# A helical minibinder against a zinc-ribbon protein

The binder covered a largely helical surface on a zinc-ribbon domain-containing protein from Eubacteriales, where leucines and alanines lay among polar and charged side chains, many of them acidic. The 81-residue minibinder met this surface mainly through its first helix. Every structure described here was predicted, and every verdict on binding was computed from those models rather than measured.

Target sequence: MGFMDKVLDTARSAANAASEKAGEVYEIGKLKLQLSGLNSDLEKAYAQLGRLEYDAKKNGNDNSLLIDACITELDSLHEDIDSLIAEISAATGEKTCPHCGESVAAEAIYCSKCGAKMDAEPVTEPAPAAPAQEALPESKPEE

Starting binder: SIKKLQILQVKAFLFRRHLRRQAAYEAIIEEAKEMIEAHGDNPLALHMIEEAKEMMEEDEKRFAALQKALDEEEKKVEKND

Structure prediction before any mutation:
Amino acid sequence: MGFMDKVLDTARSAANAASEKAGEVYEIGKLKLQLSGLNSDLEKAYAQLGRLEYDAKKNGNDNSLLIDACITELDSLHEDIDSLIAEISAATGEKTCPHCGESVAAEAIYCSKCGAKMDAEPVTEPAPAAPAQEALPESKPEE
Amino acid sequence: SIKKLQILQVKAFLFRRHLRRQAAYEAIIEEAKEMIEAHGDNPLALHMIEEAKEMMEEDEKRFAALQKALDEEEKKVEKND
Repeated sequence: MGFMDKVLDTARSAANAASEKAGEVYEIGKLKLQLSGLNSDLEKAYAQLGRLEYDAKKNGNDNSLLIDACITELDSLHEDIDSLIAEISAATGEKTCPHCGESVAAEAIYCSKCGAKMDAEPVTEPAPAAPAQEALPESKPEE
Repeated sequence: SIKKLQILQVKAFLFRRHLRRQAAYEAIIEEAKEMIEAHGDNPLALHMIEEAKEMMEEDEKRFAALQKALDEEEKKVEKND
């Protein structure tokens, strides 16, 4: 997974030299959609885990097999999300919020969209925004 | 039963996850083939294809083993019903 992401990034950079801006926007959009889908699956997996544990406690059911299957899938989802965040960051030169998947400035400590902390493990911490300064650069008086 | 429904919900979720992983690996293979067509043979692109195929096989084996275990669990619930 991490090896594949590095190889893909290297090859894509070499292939896209002539059309850098257009190619980057297209690939970034596709990657962000994939990340959004993985985050949706992550939420579903945690919800299933919660339902299974609730049932085990309330009804005395042995849900160990089902819980272990969900945990294995959660581990896979976290790994895939980490790889995708790294790919998006490499393509944009920006950080990707681990909580909501939005792009923020490379130096940002917190996400401007959701408030999650940017230098933490994916999907676990809040971060306040730093890209407010980037939101202002278009105020050039070219008129 | 409620237990049978929970087993089926987990099976359906894991199947959708399996399909998405297989599609992602296939997309990696297709990307590597496009790199070879655009720039000629490339040891990195060839390695990407081999690694993705190995990952697809490992995922298929893991999915099949898990499905078998869940089918056995479903049978136990049916006998108790």

Each trial mutated the parent, meaning the best design up to that point.

## The inward face of the first helix

Trial 1 changed binder Gln6 to Gly and Arg21 to Tyr. The glutamine had rested against target Leu52 and Asp55, and the arginine had formed a salt bridge with target Glu73. Predicted affinity fell sharply, and the binder could not be placed reliably. Glycine's weak helix propensity or the lost charge pair could have been responsible.

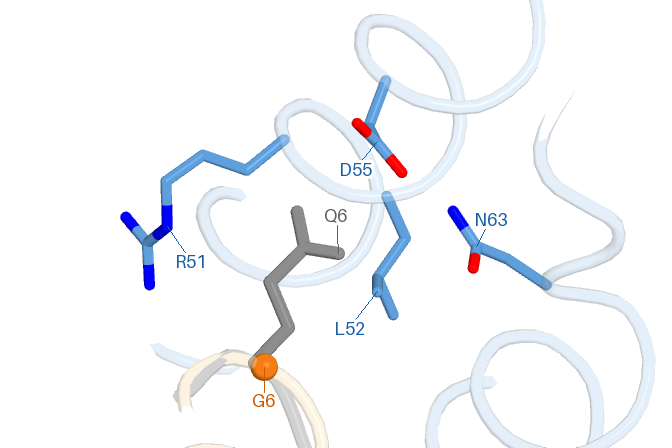
Binder Gln6 to Gly, overlaid on the parent's pose near target Arg51, Leu52, Asp55 and Asn63, with the old side chain gray, the new one orange and target residues blue. Only one of the repeated predictions is pictured each time, with dashes for its possible hydrogen bonds; the text counts only contacts that most of the models share.

Trial 2 combined Phe13 to His with Met35 to Trp. The phenylalanine had touched target Asp41, Lys44, Ala45, Gln48 and Glu73, while the methionine had no consistent partner. The variant ranked far lower, with no dependable binding geometry. A more polar ring may have suited the site poorly, though the tryptophan's effect could not be separated.

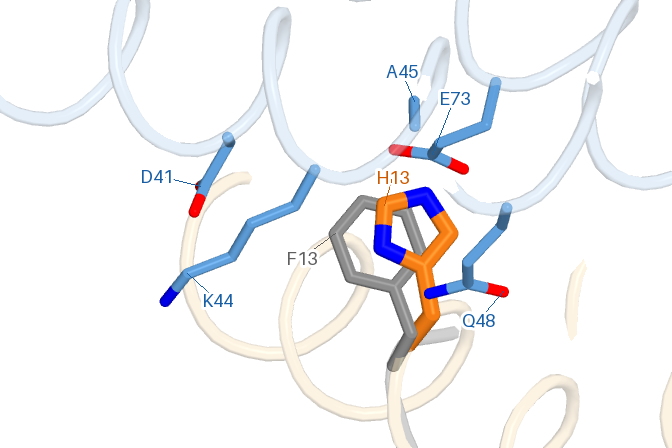
Binder Phe13 to His, overlaid on the parent's pose among target Asp41, Lys44, Ala45, Gln48 and Glu73.

In trial 3, Arg17 to Phe replaced a side chain that lay against target Leu77 and formed salt bridges with target Asp41, Glu73 and Asp80. The mutation was predicted to weaken binding greatly. No convincing complex emerged, probably because a neutral ring could not compensate the clustered carboxylates.

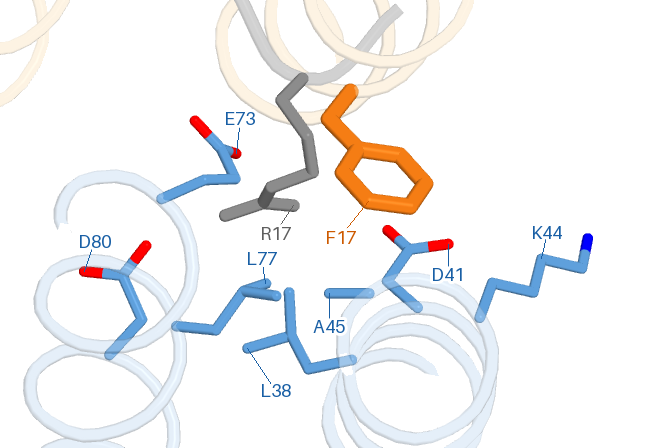
Binder Arg17 to Phe beside target Asp41, Glu73, Leu77 and Asp80.

Trial 4 changed Leu14 to Trp, at a position in contact with target Glu73. This was a much poorer predicted binder, and its placement was uncertain. The indole may have been too bulky to fit against the target helix.

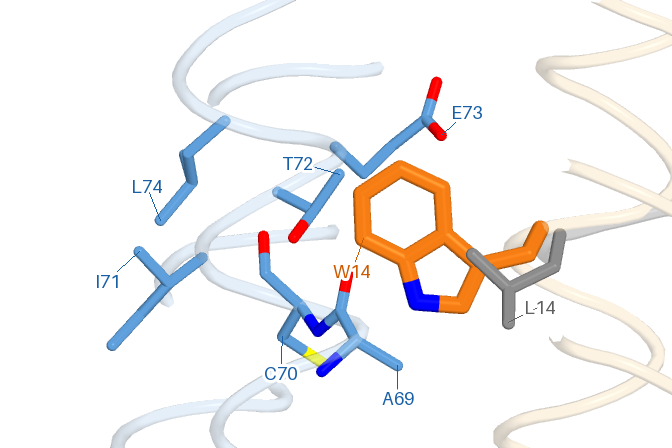
Binder Leu14 to Trp, overlaid on the parent's pose near target Ala69, Cys70 and Glu73.

## The target loop and the surface around target Ala45

Trial 5, Lys3 to Leu, replaced a residue that hydrogen-bonded to target Asn63 and the backbone of target Asp62. Predicted affinity hardly moved, and the parent was retained. Leucine only grazed target Asn61 and Asn63, while binder Val10 gained contacts with target Gln48 and Leu52. The loop hydrogen bonds seemed either dispensable or offset by this packing.

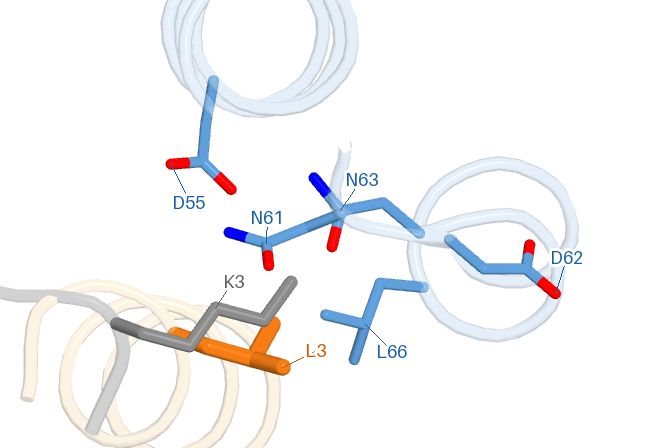
Binder Lys3 to Leu near target Asn61, Asp62 and Asn63.

Trial 6 paired Phe13 to Leu with Arg20 to Lys. The ring had spread over target Ala45 and its polar neighbours, and the arginine had formed a salt bridge with target Asp41. The variant ranked higher and became the parent. Leu13 packed on target Ala45, Lys20 kept the salt bridge while also pressing against that aspartate, and binder Val10 reached target Gln48. A compact nonpolar residue may have seated the helix better, but neither mutation was tested alone.

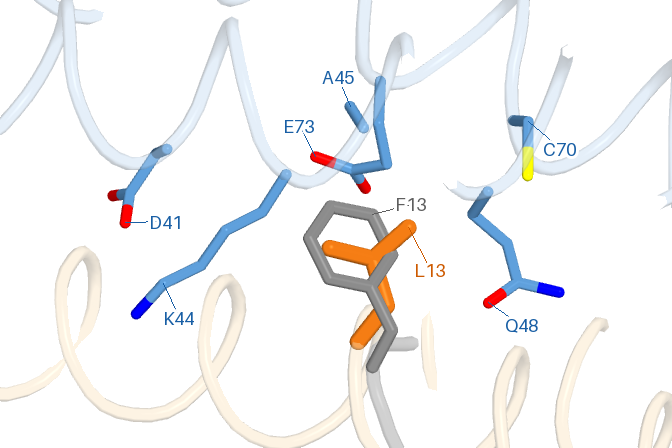
Binder Phe13 to Leu among target Asp41, Lys44, Ala45, Gln48 and Glu73.

## The flanks and the target's amino-terminal stretch

Trial 7 changed Gln9 to Ala and Glu51 to Arg. The glutamine had brushed target Gln48 and Arg51, and the glutamate had made no lasting contact. Together the mutations were predicted to be severely damaging. Ala9 still skimmed target Gln48 and the new arginine found no partner, but the binder shifted, losing contacts with target Phe3, Thr10 and Ala14. The sparse contacts at the mutated sites did not explain this movement.

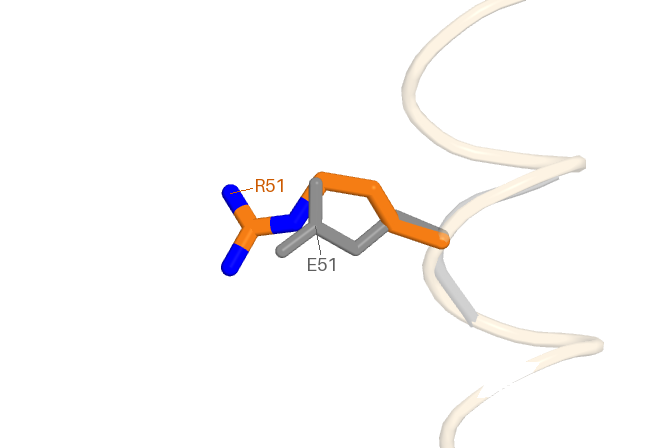
Binder Glu51 to Arg, with the parent overlaid on the new pose and no target residue near enough to draw.

Trial 8 tested Arg21 to Phe. In this parent, the arginine touched target Phe3 as well as pairing with target Glu73. Predicted affinity dropped steeply, leaving no trustworthy pose. As with tyrosine in trial 1, an aromatic ring apparently could not stand in for the positive charge.

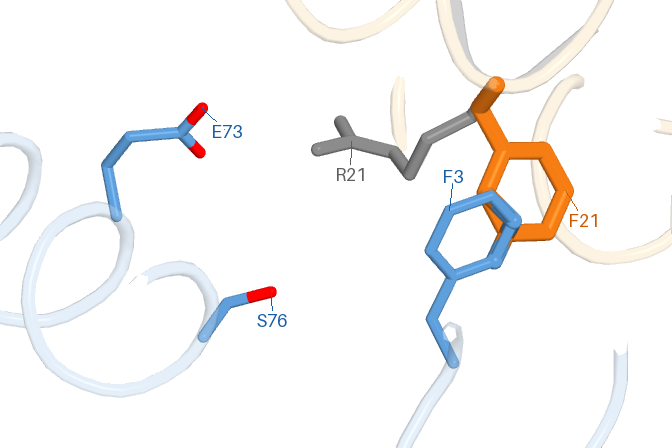
Binder Arg21 to Phe near target Phe3, Glu73 and Ser76.

Trial 9 shortened second-helix side chains through Leu44 to Val and Leu70 to Ala. The leucines had lain against target Ala17 and Leu65, respectively. The design ranked far below its parent. Val44 merely approached target Ser13, Ala70 scarcely reached target Leu66, and binder Lys3 lost its hydrogen bond to the target Asp62 backbone. Reduced hydrophobic packing at either site or both was a likely cause.

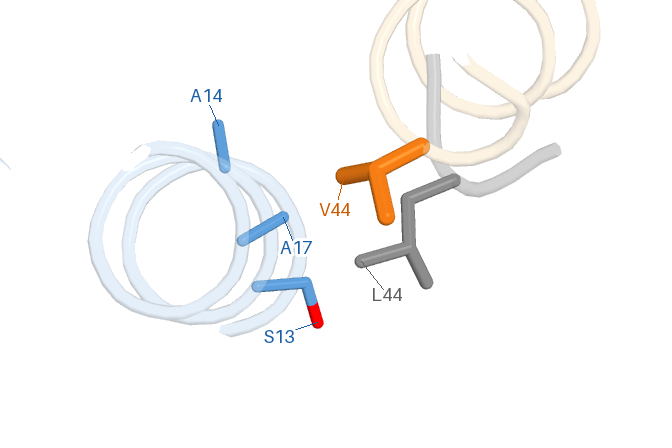
Binder Leu44 to Val opposite target Ser13, Ala14 and Ala17.

## The polar patch around target Gln48

In trial 10, Gln9 to Asn shortened the amide that lightly touched target Gln48 and Arg51. The mutation was predicted to be tolerated, ranking about level, and was not kept. Asn9 stayed in faint contact with target Gln48, and binder Glu51 gained a salt bridge with target Lys6. Position 9 probably had little to lose in this parent.

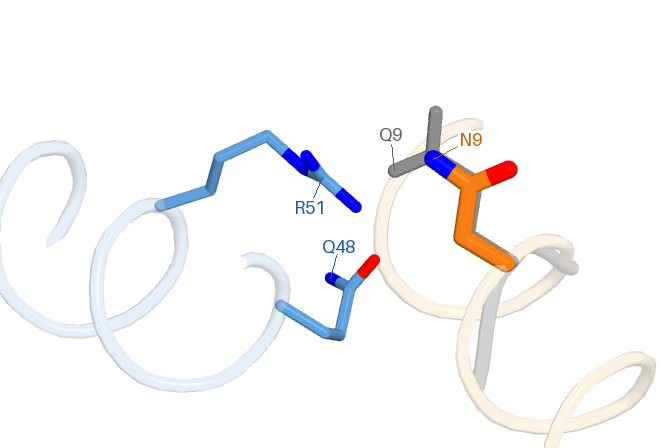
Binder Gln9 to Asn beside target Gln48 and Arg51.

Trial 11 applied the same shortening, Gln6 to Asn, to the residue lying against target Leu52 and Asp55. Predicted affinity rose, and this variant became the parent. Asn6 kept the contact with target Leu52 and hydrogen-bonded to target Gln48. Binder Gln9 also gained a hydrogen bond to target Arg51, and binder Lys3 settled against target Asn61. The shorter amide appeared to fit this polar patch better, offering side-chain interactions that glycine could not.

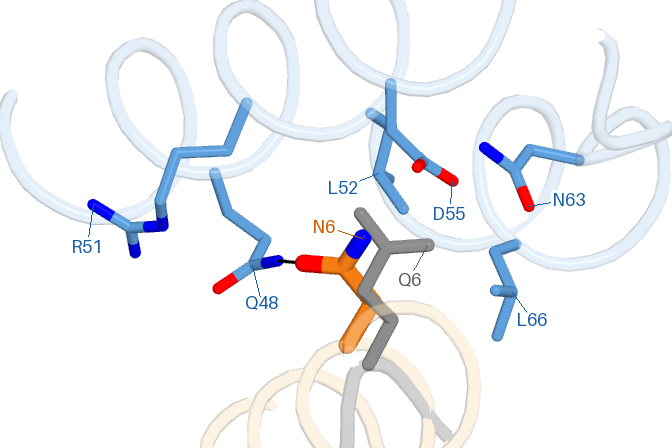
Binder Gln6 to Asn among target Gln48, Arg51, Leu52 and Asp55.

## The acidic cluster and its rim

Trial 12 joined Phe15 to Thr with Arg17 to Leu. The phenylalanine had no regular target contact, whereas the arginine still bridged target Asp41, Glu73 and Asp80. The pair was predicted to weaken binding substantially. Thr15 stayed unengaged, and Leu17 touched target Asp41 and Glu73 without any charge to pair with them, the probable source of the loss.

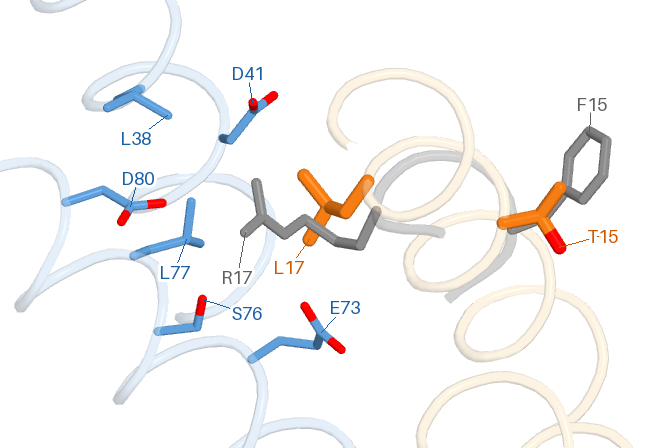
Binder Arg17 to Leu and Phe15 to Thr, shown with target Asp41, Glu73, Leu77 and Asp80.

Trial 13 repeated Arg17 to Leu at the acidic cluster alongside Met55 to Lys, at a site without a steady target partner. The result was a far poorer predicted binder. Leu17 again lay against target Asp41 and Glu73, Lys55 made no stable contact, and the pose shifted, with binder Gln9 losing its hydrogen bond. The missing salt bridges again offered the simplest explanation.

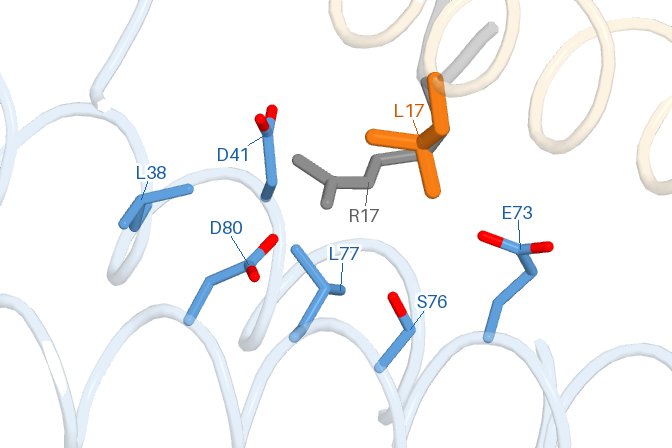
Binder Arg17 to Leu near target Leu38, Asp41, Glu73 and Asp80.

Trial 14 changed Lys20 to Phe and binder Leu66 to Met. The lysine had paired with target Asp41, and the leucine had just reached target Leu65 and Ala69. The ranking was essentially unchanged, so the parent stayed. Phe20 packed against target Phe3, Met4 and Leu38, Met66 engaged target Leu65 and Ala69 more fully, and binder Arg17 gained a hydrogen bond to target Ser76. These gains may have balanced the lost salt bridge.

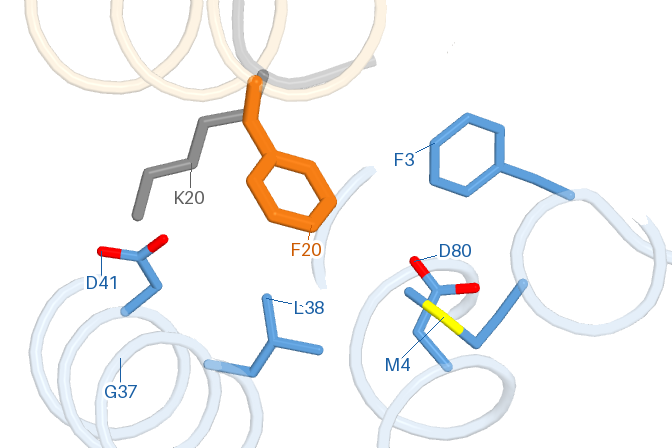
Binder Lys20 to Phe beside target Phe3, Met4, Leu38 and Asp41.

Trial 15 made Arg17 to Leu alone, replacing the partner of target Asp41, Glu73, Leu77 and Asp80. Predicted affinity fell far below the parent's. Leucine retained packing on target Asp41 and Glu73, but the salt bridges vanished, as did hydrogen bonds from binder Lys3 and Gln9. This mutation was thus sufficient for a large loss, and together with trial 3 it suggested that nonpolar bulk could not replace the charge.

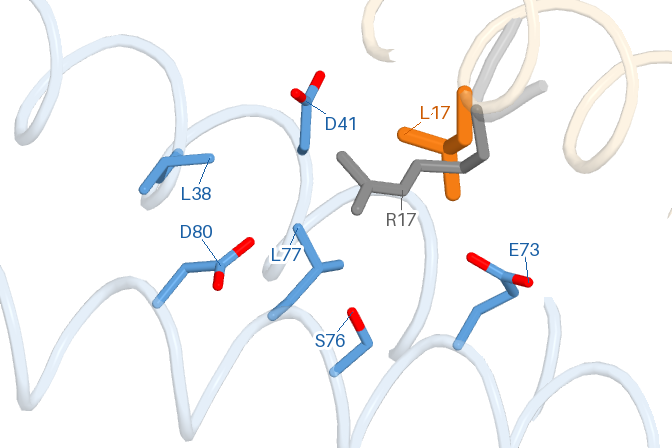
Binder Arg17 to Leu among target Asp41, Glu73, Ser76, Leu77 and Asp80.

Trial 16 combined Lys4 to Leu, at a position with no persistent target contact, with Arg17 to Leu at the salt-bridging site. The variant ranked much lower. Leu4 found no partner, and Leu17 met target Asp41 and Glu73 as before, so apparently nothing made up for the lost charge pairing.

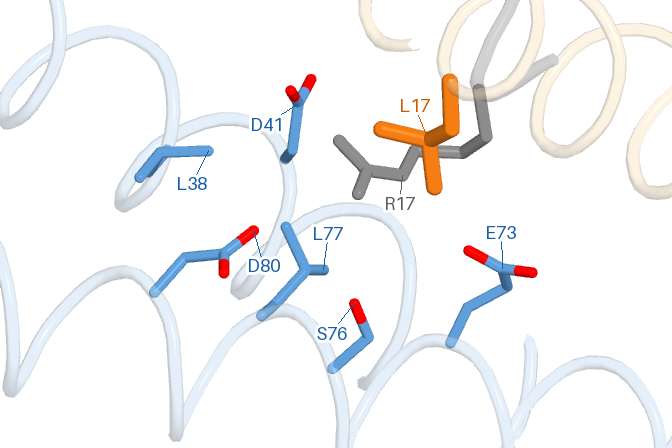
Binder Arg17 to Leu facing target Asp41, Glu73, Leu77 and Asp80.

## The interface as a whole

The best design came from trial 11 and carried Gln6 to Asn, Phe13 to Leu and Arg20 to Lys. It ranked far higher than the starting binder, and its interface was predicted with confidence.

Final binder: SIKKLNILQVKALLFRRHLKRQAAYEAIIEEAKEMIEAHGDNPLALHMIEEAKEMMEEDEKRFAALQKALDEEEKKVEKND

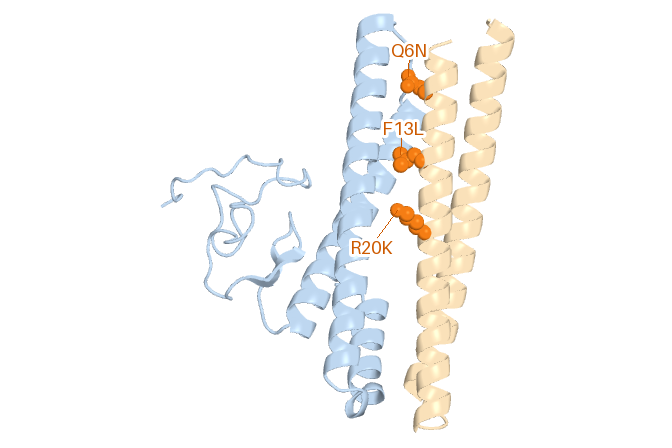
The final complex, with the target pale blue, the binder pale orange and side chains that differ from the start as orange spheres.

The predictions favored long, positively charged side chains facing the target's acidic cluster: binder Arg17 among target Asp41, Glu73 and Asp80, and binder Arg21 beside target Glu73. Along the same helix they favored moderate aliphatic residues, with Leu13 over target Ala45 and Leu14 against target Ala69, although Leu13 shared its credit with Lys20. Binder Ile7 and Val10, never mutated, extended this stripe onto target Leu66. At binder position 6, a short amide able to hydrogen-bond to target Gln48 was preferred.

Binder positions 3, 9, 20 and 66 each accepted some change. The predictions argued against nonpolar replacements for Arg17, aromatic replacements for Arg21, tryptophan at position 14, and trimming Leu44 and Leu70 together. Glycine at 6, histidine at 13, alanine at 9 and arginine at 51 also warranted caution, though each was seen only alongside another mutation.